# Fitting a helical minibinder to a Bacteroidota host attachment protein

A surface rich in lysine and arginine poses a double chemical problem: each side chain ends in a positive charge that needs water or a polar partner, but carries it on a greasy stem. The site on this host attachment protein from Bacteroidota, whose sequence here may represent a single domain, was such a surface.

Target: MKTTKKLGIWMDHSMAHLMEFTSKHFEIETIESKLNNQEKNTNSAKSENSNFSKEKKQLFDYYKKIGEAIKNYKRVILFGPTDAKIELFNFLSEDTRFLKIKFEIKDTDKMTENQQHSFVKEYFSRA

Starting minibinder, 92 residues: MSEMARAIFILLAVLDKEYESHLDAHDRFWLTLQRLMDLAPEGSPERKRLDAIEKSYEAYDKATDKAFDELFIEVFKLRRATEAEEERRANQ

The predicted pose of the binder on its target:
């Protein structure tokens, strides 16, 4: 494709739906966070420190995976209901590979997949 | 925010706007060129000239994109160096 590569990402701290906007079709990829821990801990101080470190690593790995998936796009719209999109933006701002990516960030409520697709289509169809 | 930091912020904002304008121009040119190529019969003289224009534009676009890479990297380095120097002076 000769026009610039464009991507919409609906995300929260659990998952990111990557929706590539092209002139011919609309491609989707999902990247999941591994944040959920379901173990029962009886030692709360120890459990909190261990869970905190694991959660930070899981968020780091999650944002890193998203960064690797988006590094070749020129325009990216980040949207979703939590601060995850702002955290991702800040995470990527320290890496020179993302300096030329034109990011835009929009707060939204939770969306169905159809609403997400419509959002991305409308956003990039306004030229 | 120091005078230097503010000037660097403005420089980066101007560079970012220049790059956005480049992306917009790239898409306008390419979409227009594709329309012309669709109108030109395969093997026609017009199609051959449009193929040459496409090749020239691809070379221009690649070289320009590389130049923007270098500009963004150097402005980023300047911002980081300025932040580090101002932090050092604030800690004296």
């Amino acid at each position: 494709m000769k026009t610039t590569k464009k991507l919409g990402i609906w995300m929260d701290h659990s998952m990111a739906h990557l929706m590539e906007f092209t002139s011919k079709h609309f491609e989707i990829e999902t990247i999941e966070s591994k944040l959920n821990n379901q173990e029962k801990n009886t030692n709360s101080a120890k459990s909190e420190n261990s869970n905190f470190s694991k959660e930070k690593k899981q968020l780091f790995d999650y944002y890193k995976k998203i960064g690797e998936a988006i590094k070749n796009y020129k325009r990216v719209i980040l949207f979703g209901p939590t601060d995850a999109k702002i955290e991702l933006f800040n995470f990527l701002s320290e890496d020179t590979r993302f300096l030329k990516i034109k990011f835009e960030i929009k707060d939204t409520d939770k969306m169905t997949e159809n609403q997400q697709h419509s959002f991305v289509k409308e956003y990039f169809s306004r030229a | 925010m120091s005078e230097m930091a503010r000037a660097i912020f403005i420089l980066l904002a101007v560079l970012d706007k220049e790059y956005e304008s480049h992306l917009d121009a790239h898409d306008r040119f390419w979409l227009t060129l594709q329309r012309l190529m669709d109108l030109a019969p395969e093997g026609s003289p017009e199609r051959k000239r449009l193929d040459a224009i496409e090749k020239s534009y691809e070379a221009y676009d690649k070289a320009t994109d590389k130049a923007f890479d270098e500009l963004f990297i150097e402005v980023f380095k300047l911002r980081r160096a300025t932040e580090a120097e101002e932090e050092r002076r604030a800690n004296q």

At the outset, binder helix 1 ran along the target's N-terminal segment and reached its strand residues Lys6, Arg75 and Lys102. Helix 2 met target Lys2, Lys74 and the stretch from Glu94 to Lys100. Each variant was made from, and compared with, the best so far, called the working design. All structures and effects were computed, and none was measured by experiment.

## Design 1: Q34N

With Q34N in the binder, predicted affinity held steady. Binder Gln34, on helix 1, had no stable partner, and the shorter asparagine only grazed target Met1. Binder Asp16 also came to pack against target Lys102, without evident benefit, and the starting sequence remained the working design.

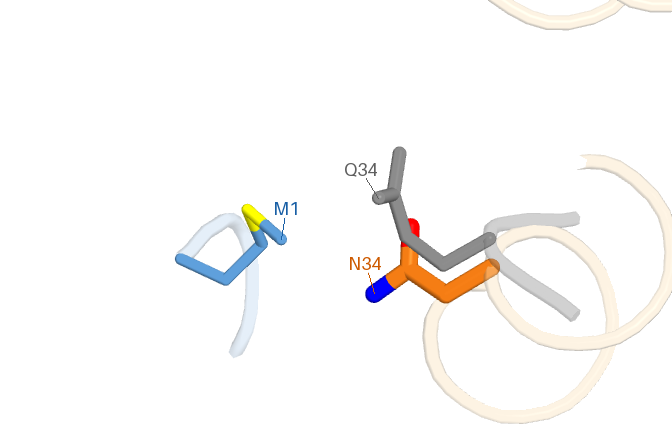
Q34N beside target Met1, with the old side chain in gray, the new one in orange and the target in blue. Throughout, dashed lines are the polar contacts of just the one model drawn; the text counts only contacts that most of the models share.

## Design 2: E58W

The E58W variant was predicted to bind about as strongly as the working design. On helix 2, binder Glu58 had formed a salt bridge with target Lys2, whereas tryptophan lay against that lysine. Either packing made up for the lost charge pair or neither mattered much. The mutation was not kept.

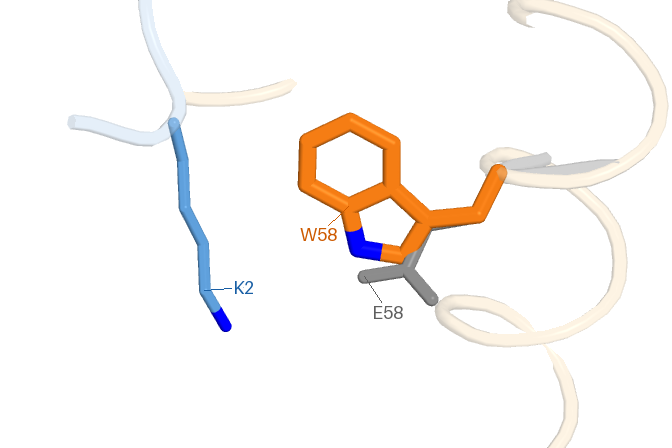
E58W with target Lys2.

## Design 3: F72Y

Carrying F72Y, the binder was modelled as essentially no different in strength. Both rings at this helix 2 position rested on target Leu99 and Lys100. The added hydroxyl seemed tolerated but found no partner on the target, and phenylalanine stayed.

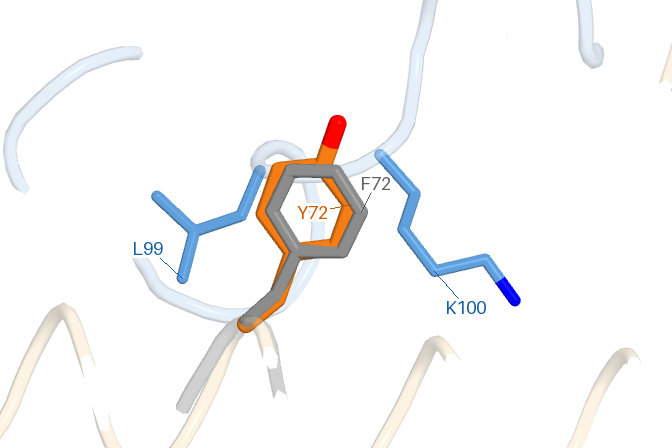
F72Y with target Leu99 and Lys100.

## Design 4: Y19Q+L23R+F68W+F72W

When Y19Q+L23R+F68W+F72W was introduced, the computed verdict was severe impairment. Binder Tyr19, Phe68 and Phe72 had surrounded target Lys100, while binder Leu23 lay against target Thr4 and Lys74. The variant could not be placed reliably, so its contacts were unknown. Reshaping the aromatic cluster or bringing arginine near a lysine could each have hurt, but the effects were inseparable.

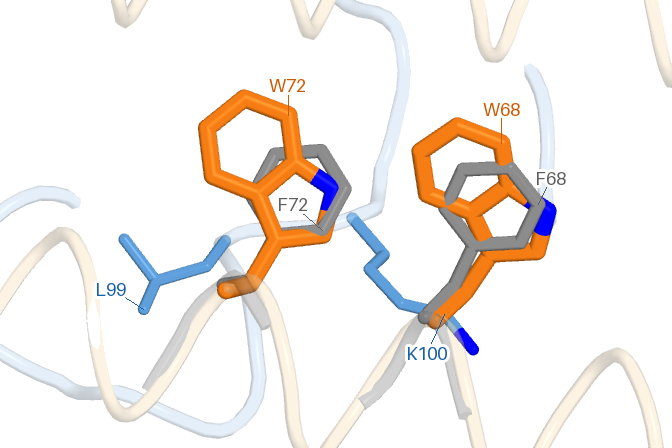
F72W and F68W with target Leu99 and Lys100, the variant superimposed on the earlier design's pose.

## Design 5: D69L

D69L was a large loss for predicted binding. Binder Asp69, on helix 2, had both packed against target Lys100 and paired with its charge, and with leucine no trustworthy binding mode emerged. Since leucine could offer packing alone, the carboxylate was probably what mattered.

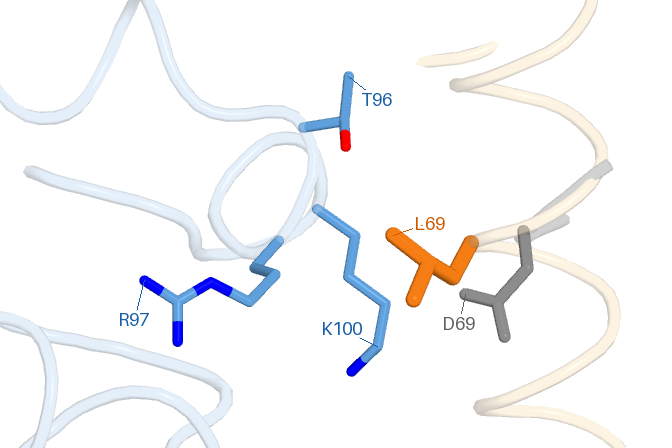
D69L with target Thr96, Arg97 and Lys100.

## Design 6: L23M+D27Y+E58T+D65L

Once the binder carried L23M+D27Y+E58T+D65L, its predicted affinity fell sharply. Binder Asp27 had hydrogen-bonded to the backbone and side chain of target Thr4, against which binder Leu23 also packed. Binder Asp27, Glu58 and Asp65 had paired with target Lys6, Lys2 and Lys74/Lys100, respectively. Stripping those acids from a face meeting so much positive charge plausibly explained why the complex became uncertain, though no single mutation could be blamed.

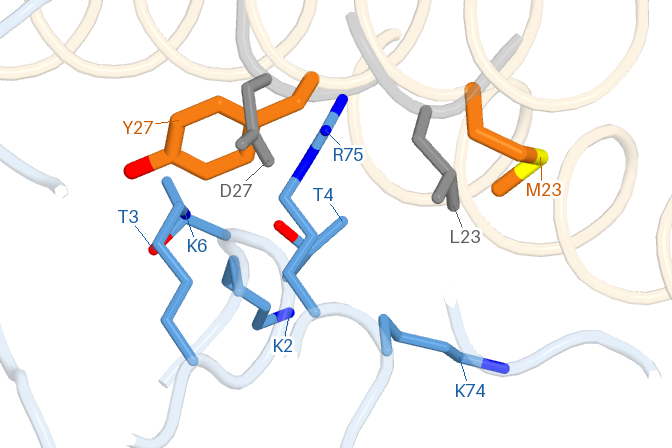
D27Y and L23M, overlaid on the earlier design's pose, with target Lys2, Thr3, Thr4, Lys6, Lys74 and Arg75.

## Design 7: L23H

The L23H variant was expected to bind far less strongly. Binder Leu23, on helix 1, had supplied a nonpolar surface for target Thr4 and Lys74. Histidine left the binder without a dependable placement, suggesting that a flat, polar ring was a poor substitute for branched hydrocarbon there.

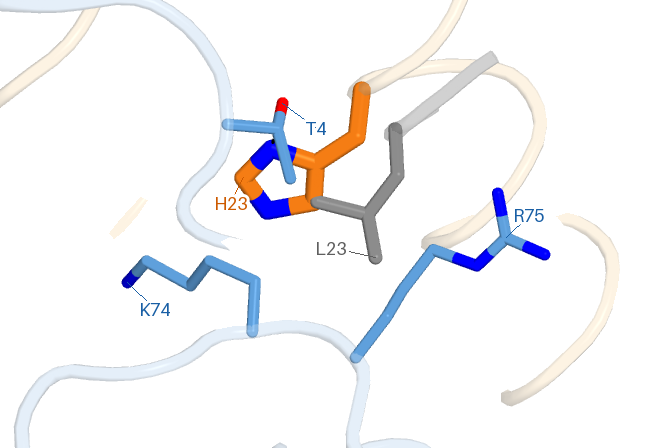
L23H with target Thr4, Lys74 and Arg75.

## Design 8: E20R

Carrying E20R, the binder was predicted to be much weaker than the working design. From helix 1, binder Glu20 had bridged to target Arg75 and Lys102 and also packed against the latter. The arginine variant gave no credible complex, most likely because reversing the charge turned attraction into repulsion.

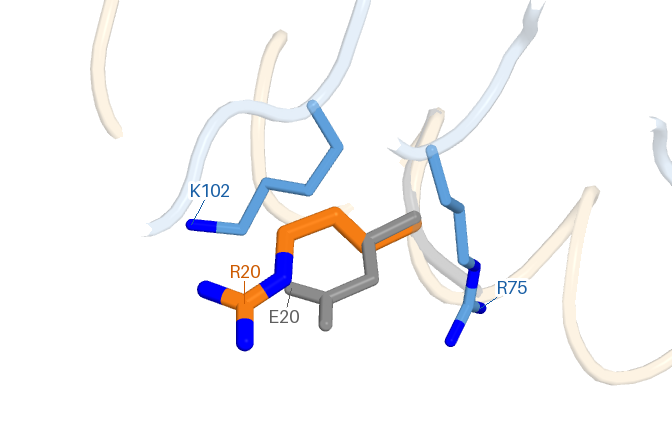
E20R with target Arg75 and Lys102.

## Design 9: D65Y

With D65Y introduced, modelled binding was badly impaired. Binder Asp65, on helix 2, had formed salt bridges with target Lys74 and Lys100, plus a backbone hydrogen bond with the latter. The variant's position on the target was unresolved, but a bulky, neutral ring presumably could not replace a compact acid between lysines.

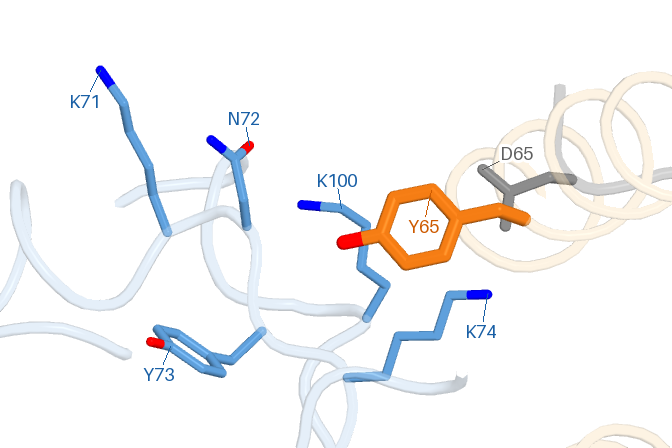
D65Y with target Lys71, Asn72, Tyr73, Lys74 and Lys100.

## Design 10: L12R

L12R was a gain for predicted binding. Binder Leu12, on helix 1, had made no lasting contact, whereas arginine hydrogen-bonded to the backbone of target Leu99. Its length and donor groups probably let it reach a carbonyl that leucine could not use, so added positive charge could help even on this basic site. The L12R variant became the working design.

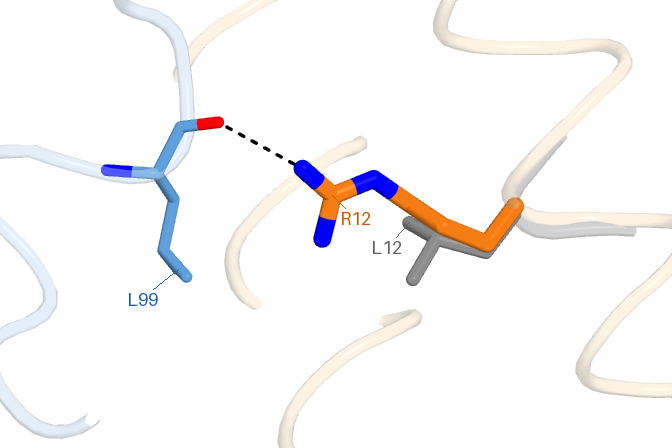
L12R with target Leu99.

## Design 11: H26D+D27S+Q34M+D65E

With H26D+D27S+Q34M+D65E in the binder, computed affinity dropped steeply, and no convincing arrangement was found. Binder His26 and Asp27 had hydrogen-bonded to the target backbone at Lys2 and Thr4, while binder Gln34 had been unengaged. Losing that hold on the N-terminal segment was one plausible cause. Glutamate at binder position 65 kept the charge that had served target Lys74 and Lys100, but its extra length could not be judged separately.

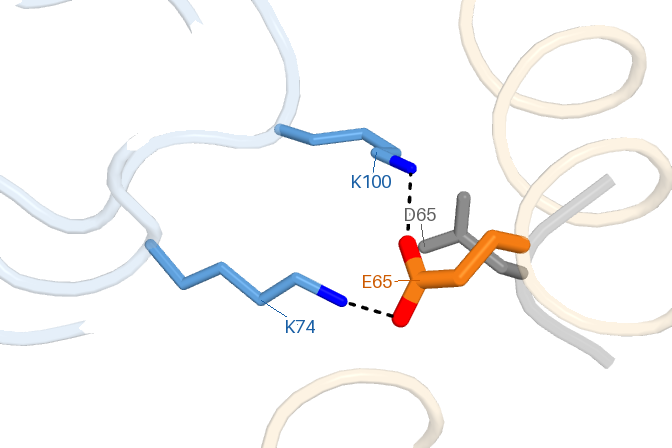
D65E with target Lys74 and Lys100.

## Design 12: Q34N

The Q34N variant, now in the Arg12 background, was predicted to bind about as strongly as the working design. Neither amide at binder position 34 held a steady contact with the target, which fitted the unchanged outcome. Glutamine was retained.

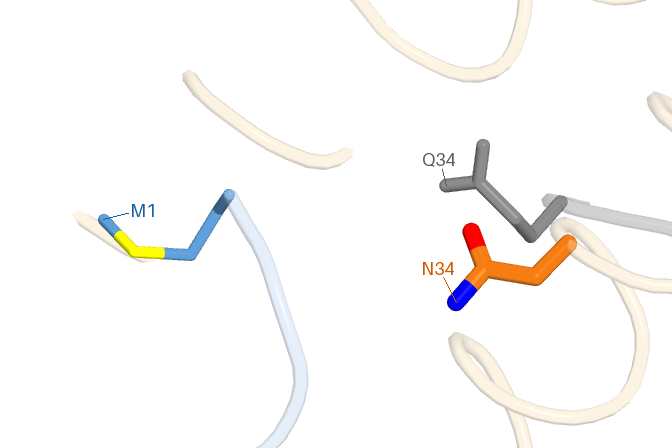
Q34N with target Met1.

## Design 13: Y19E

Carrying Y19E, the binder was computed to be weaker than the working design. Binder Tyr19, on helix 1, had leaned against target Lys100, and glutamate did so too without forming a salt bridge. The broad ring probably covered the lysine's stem better, and an unpaired acid offered little in exchange. Tyrosine stayed.

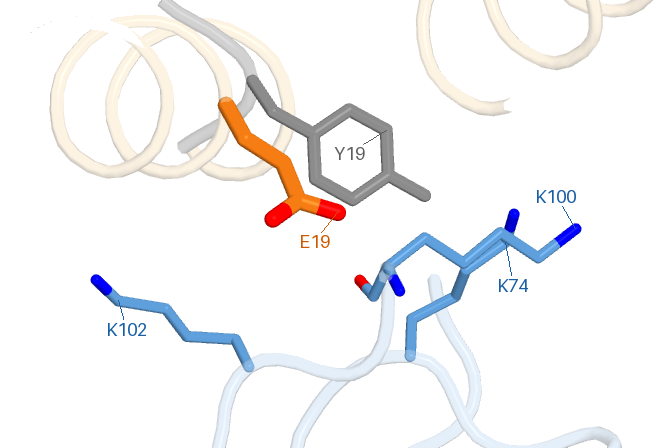
Y19E with target Lys74, Lys100 and Lys102.

## Design 14: D24S+L31R+D65P+F76Y

When D24S+L31R+D65P+F76Y was introduced, the prediction was heavy impairment, with no well-defined complex. Binder Asp24 had paired with target Arg75, and binder Asp65 with target Lys74 and Lys100. Binder Leu31 had touched target Thr3, and binder Phe76 had covered target Thr96 and Leu99. The lost acids and a proline within helix 2 were reasonable suspects, although none was isolated.

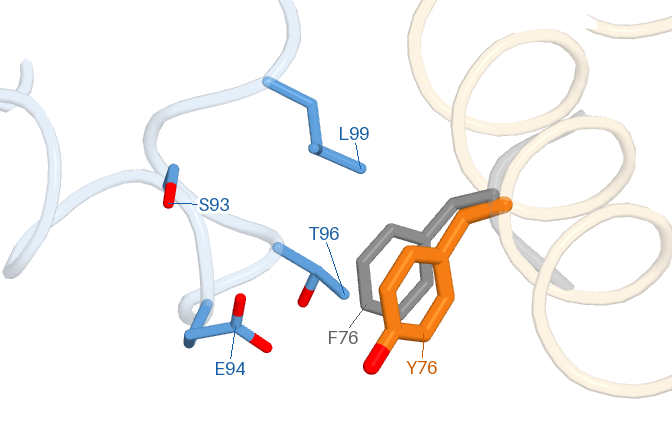
F76Y with target Ser93, Glu94, Thr96 and Leu99, the variant laid over the earlier design's pose.

## Design 15: F76H

F76H was roughly neutral for predicted binding. On helix 2, histidine preserved the packing of binder Phe76 against target Leu99 but not Thr96, and binder Arg80 lost its salt bridge to target Glu94. The contacts did not explain why these losses cost so little. The mutation was not carried forward.

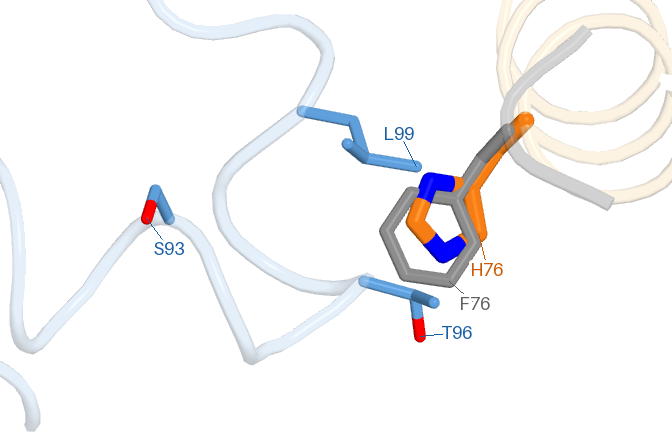
F76H with target Ser93, Thr96 and Leu99.

## Design 16: W30A

Once the binder carried W30A, its predicted affinity rose. Binder Trp30, on helix 1, had lain against target Lys2 and Thr3; alanine kept Thr3 and met Met1 in place of Lys2. Binder His26 and Phe29 now packed against target Met1 too, and binder Glu54 hydrogen-bonded to its backbone. Removing the indole apparently made room for the target's N-terminus to settle against both helices. W30A joined L12R in the working design.

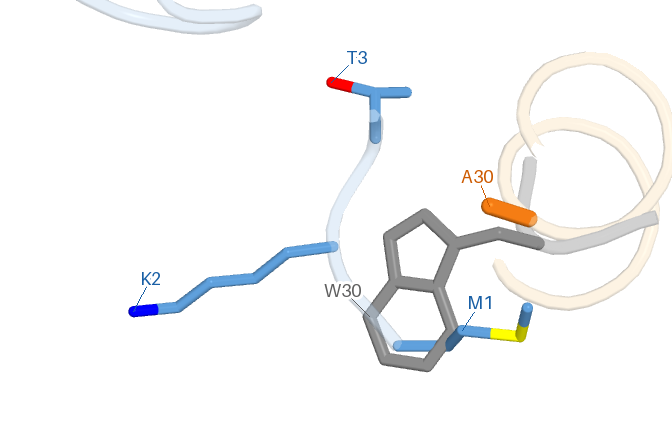
W30A with target Met1, Lys2 and Thr3.

## Design 17: Q34N+F68Y+K77Y+R80K

The Q34N+F68Y+K77Y+R80K variant was predicted to bind more strongly. Unlike the unengaged glutamine, binder Asn34 packed against target Met1 and hydrogen-bonded to its backbone, though binder His26 lost touch with that methionine. Q34N had been neutral while binder Trp30 was present, so its new contacts may have depended on the space opened by W30A.

On helix 2, binder Tyr68 rested against target Lys100, which phenylalanine had only skimmed in the working design. Binder Tyr77 brushed target Thr96 where lysine had had no regular partner. Binder Lys80 maintained the salt bridge to target Glu94, against which binder Phe76 now packed as well. The gain could not be assigned to any one mutation, and all four entered the working design.

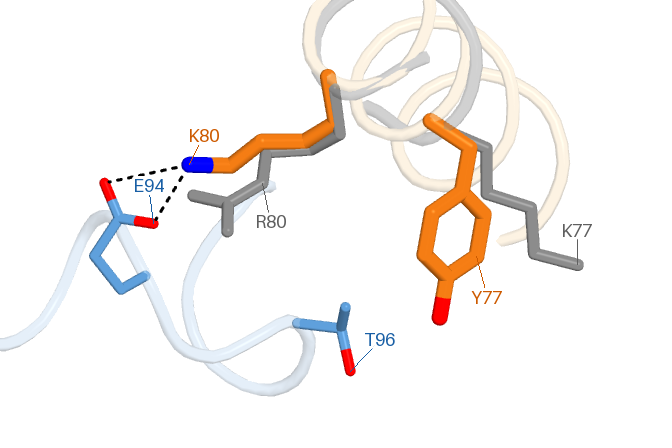
R80K and K77Y with target Glu94 and Thr96.

## Design 18: E20D+L23D+D24Q+L31Y

Carrying E20D+L23D+D24Q+L31Y, the binder was modelled as far weaker than the working design. Binder Asp20 still bridged to target Arg75 and Lys102 but no longer packed against the lysine. Binder Asp23 exchanged leucine's packing against target Thr4, Lys74 and Arg75 for a salt bridge to Lys74. Binder Gln24 lost the pairing with target Arg75, and binder Tyr31 the contact with target Thr3.

Nearby, binder His26 stopped packing against target Thr3 and Thr4, and binder Asp27 lost its bridge to target Lys6. The new charge pair apparently could not offset this loosening along helix 1, and the mutations were dropped.

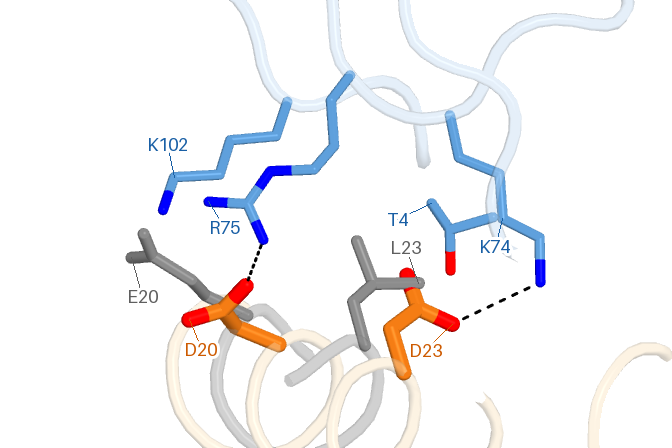
L23D and E20D with target Thr4, Lys74, Arg75 and Lys102.

## What this target wants from a binder

The best overall was design 17, carrying L12R+W30A+Q34N+F68Y+K77Y+R80K. It was predicted to bind far better than the start, with a confidently modelled interface.

Final sequence: MSEMARAIFILRAVLDKEYESHLDAHDRFALTLNRLMDLAPEGSPERKRLDAIEKSYEAYDKATDKAYDELFIEVFYLRKATEAEEERRANQ

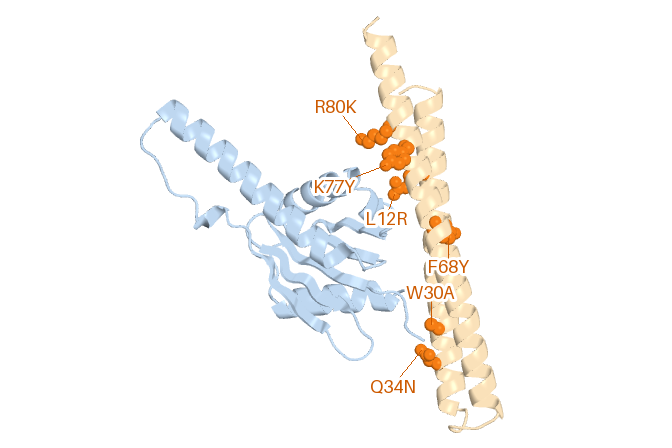
The whole final complex, with the target in pale blue, the binder in pale orange and side chains that differ from the start as orange spheres.

The predictions favored acids placed to pair with the target's basic groups: binder Glu20 and Asp24 at target Arg75, with Glu20 also reaching Lys102; binder Asp27 at target Lys6; and binder Asp65 and Asp69 around target Lys74 and Lys100. Single mutations supported this at positions 20, 65 and 69, whereas 24 and 27 changed only in combinations. Packing mattered alongside charge, with an aliphatic residue at binder position 23 and aromatic rings at 19, 68 and 72 around target Lys100.

At the edges, the models favored a long hydrogen-bond donor at binder position 12 and a small residue at 30. The latter appeared to admit target Met1, which ended up among binder Phe29, Ala30, Leu33, Asn34, Glu54 and Tyr57, while binder His26 and Asp27 held the adjoining backbone. Binder positions 58, 72 and 76 tolerated the single substitutions tried. The predictions argued against removing or reversing the central acids, making position 23 polar, trading the ring at 19 for an acid, or crowding the target's N-terminus with a bulky side chain at 30.